# Side-chain swaps in a nanobody against a bacterial tRNA-specific adenosine deaminase

The starting design is a 112-residue nanobody modelled against a helical surface of its target, a bacterial tRNA-specific adenosine deaminase. All structures and outcomes here are computed, and none comes from a measurement.

Target sequence: MSLDALTEPDRRWMKKALREAERAFEAGEVPVGAVVVQHDESGSDGDSKNGRSAGQSSDGRLVGRGQNRVEALDDPTAHAEMLALTAASETLGRRRLTDCTLYVTLEPCPMCAGALVQARLGRLVFGAFDEKAGAASTLYQIPQDERLNHRVEVTSGLEEERAAGLLQAFFQKQRA

Starting nanobody: EVQLVESGGGLVQAGGSLRLSCVASGIIISDDLLAWYRQPPGNERDWVATILKETIAYADSVKGRFTVSRDNAKNTLYLQMNSLEPEDTATYYCWDHTNDIWGQGTLVTVSS

In silico complex, binder last:
Amino acid sequence: MSLDALTEPDRRWMKKALREAERAFEAGEVPVGAVVVQHDESGSDGDSKNGRSAGQSSDGRLVGRGQNRVEALDDPTAHAEMLALTAASETLGRRRLTDCTLYVTLEPCPMCAGALVQARLGRLVFGAFDEKAGAASTLYQIPQDERLNHRVEVTSGLEEERAAGLLQAFFQKQRA
Amino acid sequence: EVQLVESGGGLVQAGGSLRLSCVASGIIISDDLLAWYRQPPGNERDWVATILKETIAYADSVKGRFTVSRDNAKNTLYLQMNSLEPEDTATYYCWDHTNDIWGQGTLVTVSS
């Protein structure tokens, strides 16, 4: 996976995911943030309903966002990715997110990686690698697994230093 | 124009103290997630401390010796460094994580 595949819009969208991670940090949550962006027009998108792809939507359209809320909701599955995917499906009124990219500050765990496949996500971009639970590169490659009925394009390491630094600060604060 | 400018670095003997300042202009930093990083000569940049509102975290290597604070009236982030050791020699940077703005750095040299 190469950072050479990254674009300037990718960096701007990851910045928004990082802001969600900051809100999670402030709320005492593991600081993971995510956004889902709908892209028009790979040119073969005959099902696009956005009527208009011009203007500032040339970068894509923000359709969902989430931050880690495990403690706030008393829900061990309330990860940033899960909340962002749910929000995106609601915004778009559909279950399949084939024209969407998820930007998330930390490599998805097995649960979230499976959810990306279930949602038929087009592309995943993540920041920091997760040595303990990472399922999009580190321990498993669930979104890319050919045995599943959908494959997700994966780009890793975007804003890795910022994402990792926030996580490092959080875990140092929690234990010391 | 938005800038962060660090100052207060210099040469100090082991066991001494320095106070670094990071002054923001063109942006209000009182609600931002801010951090101090340092880059020892010939090495990668290391995290030192992070502050967001009342929440502060420190790297283990500086805990108990370094203190982060901010003065919102002066739009300034501080790093008080006590009991300095030669291993603290580095260029110190402040970083506004929220807006992804780095300062230019201030050099701290700790001599034995």

Residues are numbered sequentially along each chain, without an antibody numbering scheme.

The binder's CDR3 lies against target L18, R19, E22 and R162, with binder W95 touching R162. Its CDR2 covers target F25, E26, A169 and K173, and binder K53 forms a salt bridge with E26. From CDR1, L33 reaches target E22, F25 and L166, while framework W47 rests on target Q168, A169 and Q172. Each round applies one or more swaps to the best design so far and is judged against it.

## Round 1: H97→W and T98→F

Both swaps are in CDR3. Binder H97 touches target L18 and E22, and hydrogen bonds to E22 and, through its backbone, to R162. Binder T98 hydrogen bonds to target E22 and makes backbone hydrogen bonds with R19 and E22.

Once the pair is adopted, the binder is predicted to hold the target more tightly, and both swaps are carried forward. W97 spreads across target L18, E22, R162 and L166 and adds a hydrogen bond to the R162 backbone. F98 lies along target K15 and R19, with its backbone bonded to R162. The hydrogen bonds to E22 disappear, as does binder L33's contact with it. Burying the leucines and the aliphatic stems of the charged residues probably outweighs those losses, though the credit cannot be divided between the two rings.

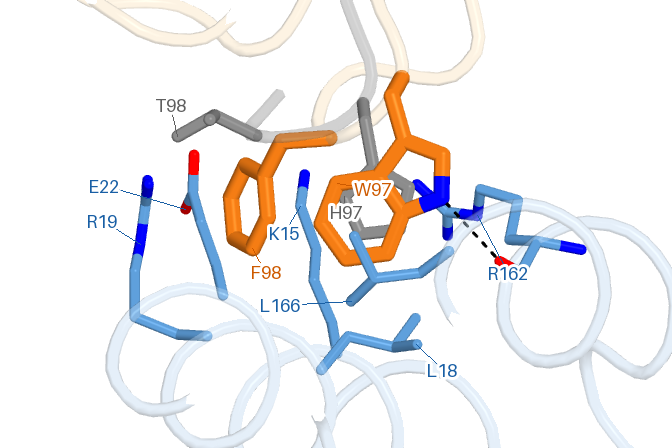
H97→W and T98→F beside target K15, L18, R19, E22, R162 and L166, with old side chains gray, new ones orange and target residues blue. Dashes in these pictures mark polar contacts in a single prediction; the text goes by what most predictions agree on, which may be fewer bonds.

## Round 2: L52→F, T55→I and N99→D

In CDR2, binder L52 touches target F25 and E26, and T55 touches F25 and K173. In CDR3, N99 only grazes target K15 and R162.

Per the model, this trio probably enhances recognition of the target, and it becomes the best design so far. F52 extends its reach to target E22, I55 adds E26, and D99 forms a salt bridge with K15. Elsewhere, binder R45 pairs with target E161. Fuller nonpolar cover around target F25 is a plausible reason, but this round isolates none of the swaps.

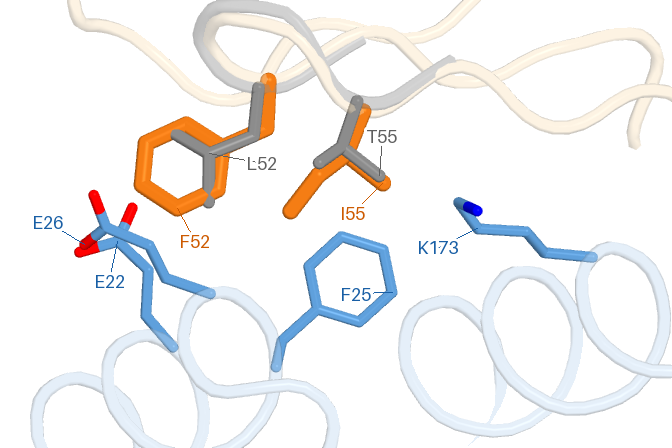
L52→F and T55→I beside target E22, F25, E26 and K173.

## Round 3: D100→N

Binder D100 rests against target R162 and sits close to the like charge of E159.

Introducing D100→N lowers the predicted affinity, so D100 stays. The asparagine still touches R162 and removes the apparent repulsion, which leaves the loss unexplained by the contacts.

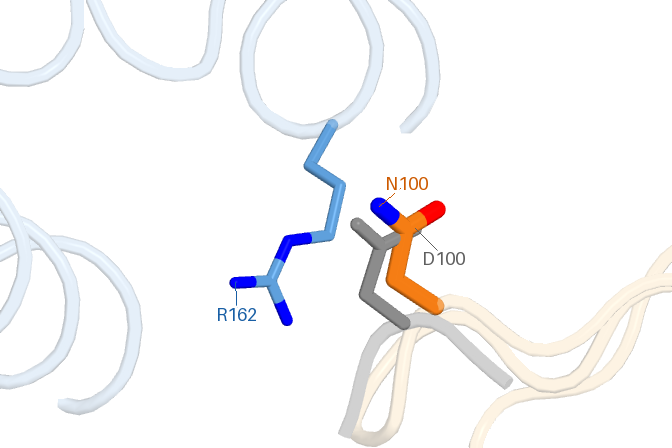
D100→N beside target R162.

## Round 4: L33→V

In the best design so far, binder L33 leans on target F25.

L33→V appears detrimental to binding in the model and is dropped. The valine touches target E22 and L166 but no longer F25. Leucine's extra length may be needed to reach that ring.

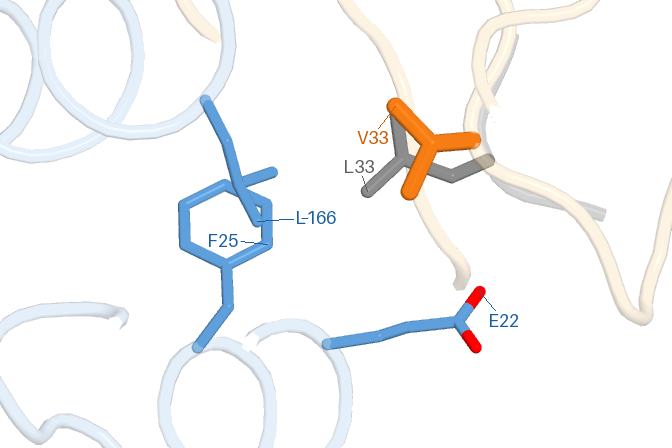
L33→V beside target E22, F25 and L166.

## Round 5: A57→I

Binder A57, in CDR2, sits against target A169 and K173.

The A57→I variant is predicted to bind far less strongly than the best design so far, and it is discarded. No reliable placement on the target emerges. The likely cause is crowding, since a branched side chain has to fit where a methyl group already meets the helix.

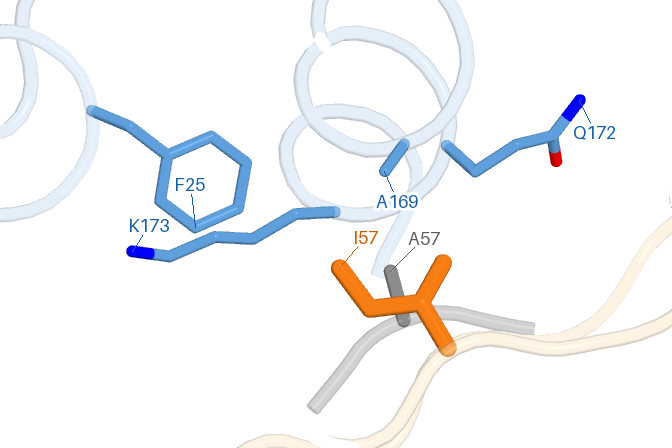
A57→I beside target F25, A169, Q172 and K173.

## Round 6: T50→N

Binder T50, also in CDR2, contacts target A169.

With T50→N, affinity is expected to fall sharply, so T50 is retained. The model cannot settle on a bound arrangement. An amide may be a poor match in shape and polarity for the target's small methyl group, but there are no dependable contacts to confirm this.

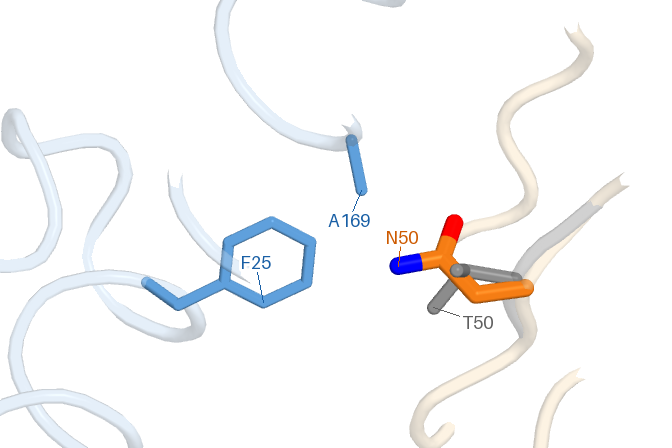
T50→N beside target F25 and A169, with the variant laid onto the earlier design's pose.

## Round 7: I56→V and W97→Y

Binder I56 just brushes target K173. W97 spans target L18, E22, R162 and L166 and hydrogen bonds with R162.

With both swaps in place, the binder is predicted to bind much more loosely, and neither is kept. Its position on the target becomes uncertain. Tyrosine lacks the breadth and ring NH of tryptophan, making it the likelier cause, although I56→V cannot be cleared.

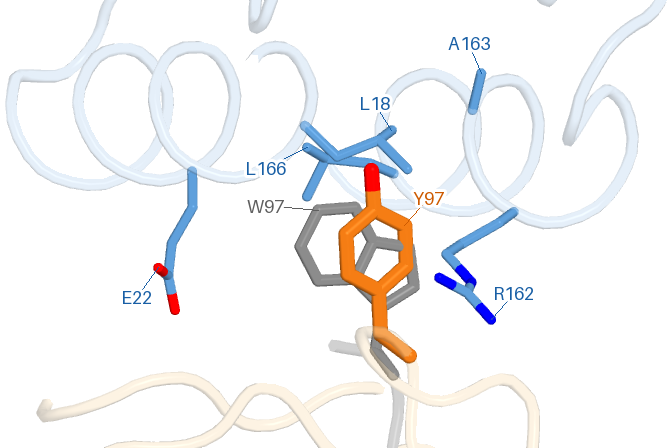
W97→Y beside target L18, E22, R162, A163 and L166.

## Round 8: I55→M and W97→Y

Binder I55 lies against target F25, E26 and K173, and W97 occupies its site between target L18 and L166.

According to the model, the pair probably impairs recognition severely, and it is set aside. Again there is no trustworthy pose. The recurrence adds to the suspicion on tyrosine, though flexible methionine could also fit less well than isoleucine.

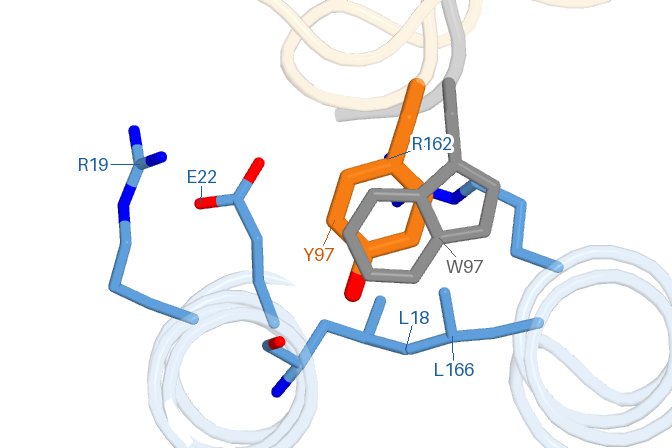
W97→Y beside target L18, R19, E22, R162 and L166, with the variant laid onto the earlier design's pose.

## Round 9: D99→N

Binder D99 forms a salt bridge with target K15, and this swap restores the starting residue.

Introducing D99→N greatly raises the predicted affinity, making this the best design so far. N99 gives up the salt bridge and only skims target R162, so the contacts do not account for the gain. An exposed ion pair can be worth little, and neighbouring aspartates at binder positions 99 and 100 may strain the loop. The result also suggests that the gain in round 2 comes from the CDR2 swaps.

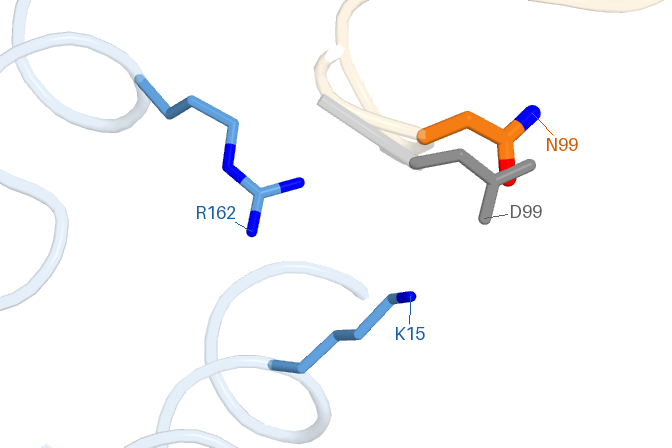
D99→N beside target K15 and R162.

## Round 10: L33→W, I55→V and W97→F

Binder L33 and I55 both touch target F25, with I55 also reaching E26 and K173. W97 covers target L18, E22, R162 and L166.

The combination appears highly detrimental to predicted binding and is not adopted. It yields no dependable complex. Added bulk at position 33 or lost bulk at 55 and 97 could each be responsible.

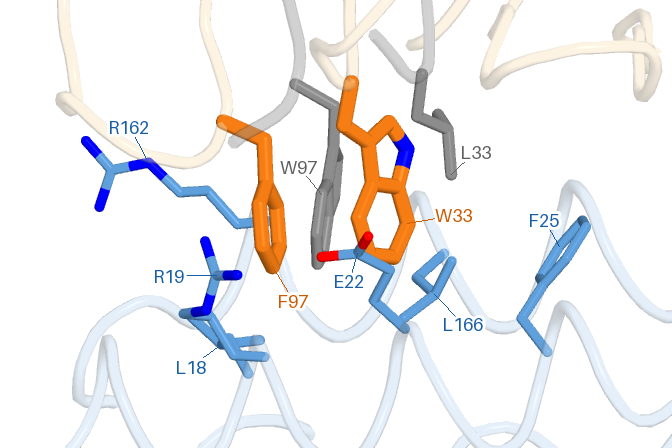
W97→F and L33→W beside target L18, R19, E22, F25, R162 and L166.

## Round 11: D100→N

Binder D100 still lies against target R162 and near E159, but its neighbour is now N99.

This variant is predicted to bind more strongly than the best design so far and replaces it. N100 keeps the R162 contact without placing a negative charge near E159, which may explain the gain. The same relief is present in round 3, however, where the swap loses. Its value seems to depend on binder position 99, in a way the contacts do not reveal.

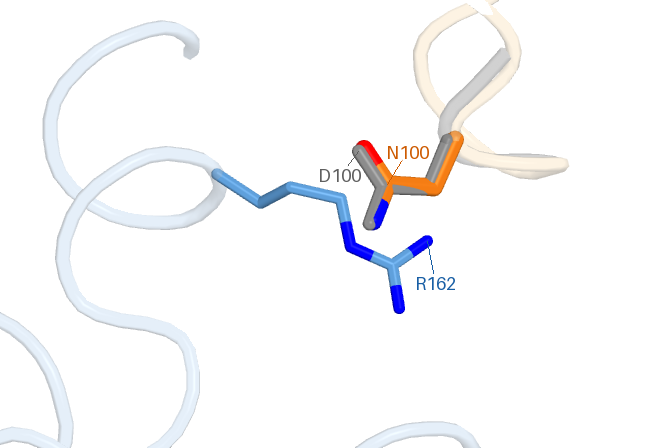
D100→N beside target R162.

## Round 12: L33→T, A57→V and Y58→Q

Binder L33 touches target F25, A57 meets A169 and K173, and Y58 makes only glancing contact with Q172.

With these swaps, affinity is expected to drop steeply, and all are rejected. T33 trades target F25 for a hydrogen bond to E22, V57 adds contact with Q172, and Q58 makes a backbone hydrogen bond with Q172. Binder I55 loses touch with target E26. The result fits the earlier losses from shortening residue 33 and enlarging residue 57, and the new hydrogen bonds do not rescue it.

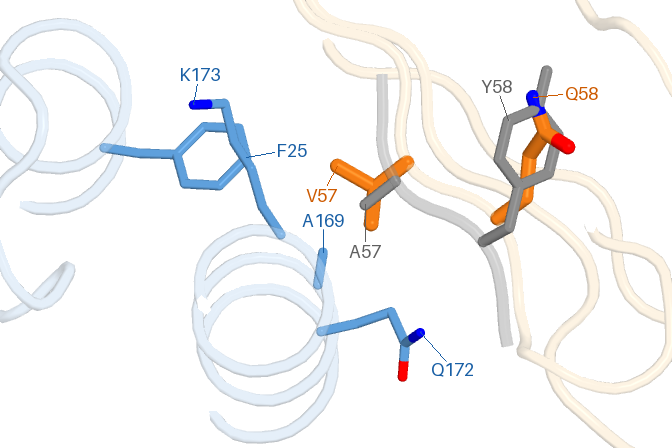
A57→V and Y58→Q beside target F25, A169, Q172 and K173.

## Round 13: I56→D, W97→F and N99→L

Binder I56 and N99 are at the fringe, grazing target K173 and R162 respectively. W97 covers the patch around target L18 and L166 and bonds to the R162 backbone.

Once these swaps are made, the modelled binder holds the target far more loosely, so the best design so far stands. D56 gains a salt bridge and a backbone hydrogen bond with target K173, while binder I55 loses that residue. L99 remains marginal. F97 touches the same residues as tryptophan but cannot donate a ring hydrogen bond to the R162 backbone, which may be part of the cost.

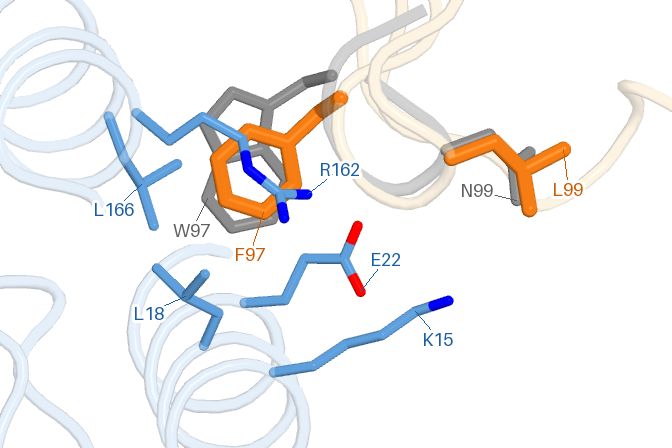
W97→F and N99→L beside target K15, L18, E22, R162 and L166.

## Round 14: I55→V and W97→H

Binder I55 contacts target F25, E26 and K173. W97, here returned to histidine, contacts target L18, E22, R162 and L166.

In the model, this pair probably weakens recognition a great deal, and it is not kept. Both smaller residues retain those neighbours, but H97 hydrogen bonds to target E22 and the extra bond to the R162 backbone is gone. Binder L33 picks up target E22 and L166, and T50 picks up F25. Touching the same residues with smaller side chains presumably buries less surface.

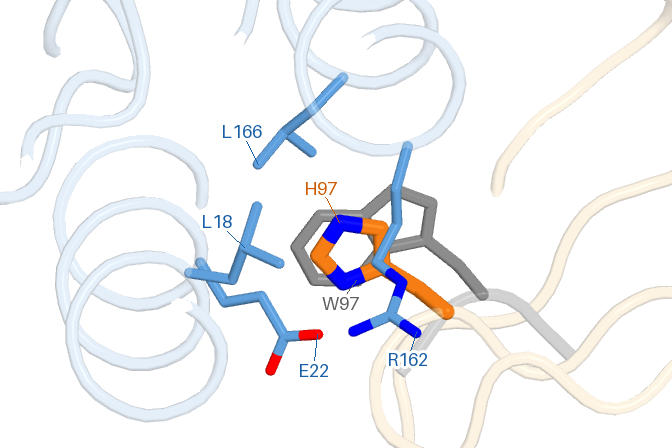
W97→H beside target L18, E22, R162 and L166.

## Round 15: I55→V, F98→T and N100→D

Binder I55 touches target F25, E26 and K173, F98 lies along K15 and R19, and N100 rests on R162.

Introducing this set markedly lowers the predicted affinity, and it is dropped. V55 loses target E26, T98 exchanges K15 and R19 for a hydrogen bond to E22, and D100 brings negative charge back near E159. Binder L33 gains target L166 and R45 pairs with E161. Round 11 points to D100 as part of the cost, and the lost packing probably adds to it.

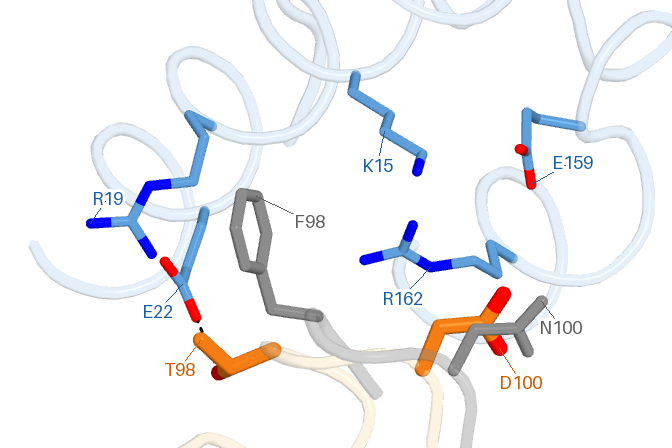
F98→T and N100→D beside target K15, R19, E22, E159 and R162.

## Round 16: K53→R, A59→G and W97→Y

Binder K53 forms a salt bridge with target E26, and A59 has no consistent contact. W97 sits among target L18, E22, R162 and L166.

These swaps appear very damaging to computed binding and are not carried forward. As with the other Y97 variants, no convincing pose is found. Tyrosine is the common factor, so little can be concluded about R53 or G59.

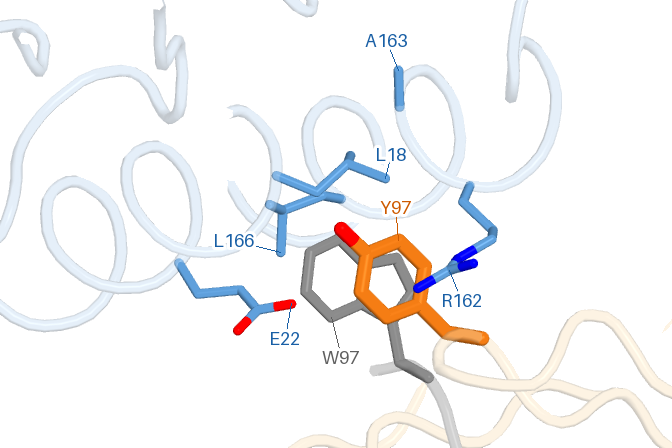
W97→Y beside target L18, E22, R162, A163 and L166.

## Round 17: T50→V

Binder T50 rests against target A169, and the swap replaces its hydroxyl with a methyl.

The T50→V variant is predicted to bind much less strongly than the best design so far, and threonine stays. V50 still touches A169, so the contacts offer no explanation. Since asparagine also loses here, the position may need both threonine's shape and its hydroxyl, perhaps to support the binder's own structure.

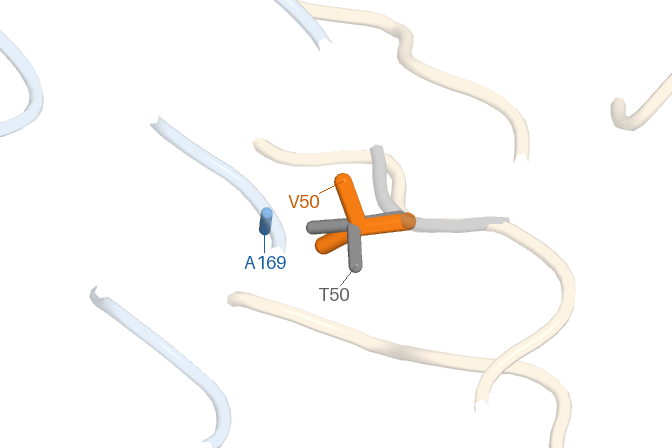
T50→V beside target A169.

## Round 18: N100→L

Binder N100 lies against target R162.

With N100→L, affinity is expected to decrease substantially, and the swap is rejected. The model finds no secure docking arrangement. Leucine may suit these charged surroundings poorly, or it may disturb the shape of CDR3.

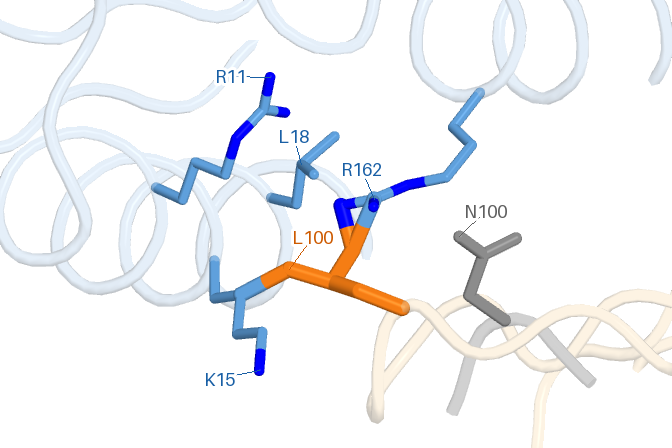
N100→L beside target R11, K15, L18 and R162.

## The resulting design

The best design overall is the one from round 11, carrying L52→F, T55→I, H97→W, T98→F and D100→N. It is predicted to bind far better than the starting nanobody, and its interface is modelled with confidence. That interface also includes a salt bridge between binder D60 and target R175.

Final nanobody: EVQLVESGGGLVQAGGSLRLSCVASGIIISDDLLAWYRQPPGNERDWVATIFKEIIAYADSVKGRFTVSRDNAKNTLYLQMNSLEPEDTATYYCWDWFNNIWGQGTLVTVSS

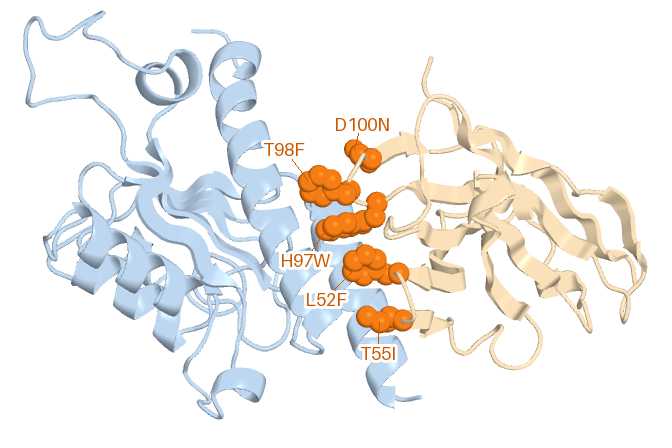
The whole final complex, with the target pale blue, the binder pale orange and the side chains that differ from the start as orange spheres.

## What this target wants from a binder

The predictions favor large aromatic side chains in CDR3. Binder W97 covers target L18, E22, R162 and L166 and bonds to the R162 backbone, while F98 lies along K15 and R19. Every variant that replaces W97 fares far worse, although each also carries other swaps. At binder positions 99 and 100, a pair of neutral asparagines does best.

Around target F25 and E26, the predictions favor nonpolar cover from binder L33, F52 and I55, with K53 supplying the opposite charge to E26. Near target A169 they favor the small T50 and A57, alongside framework W47.

The changes to avoid, on this computed evidence, are shortening L33, enlarging A57, replacing T50 even with a near match, and putting leucine at 100. Giving up packing for an extra hydrogen bond or salt bridge is not favored either, and removing the salt bridge to target K15 accompanies a large predicted gain.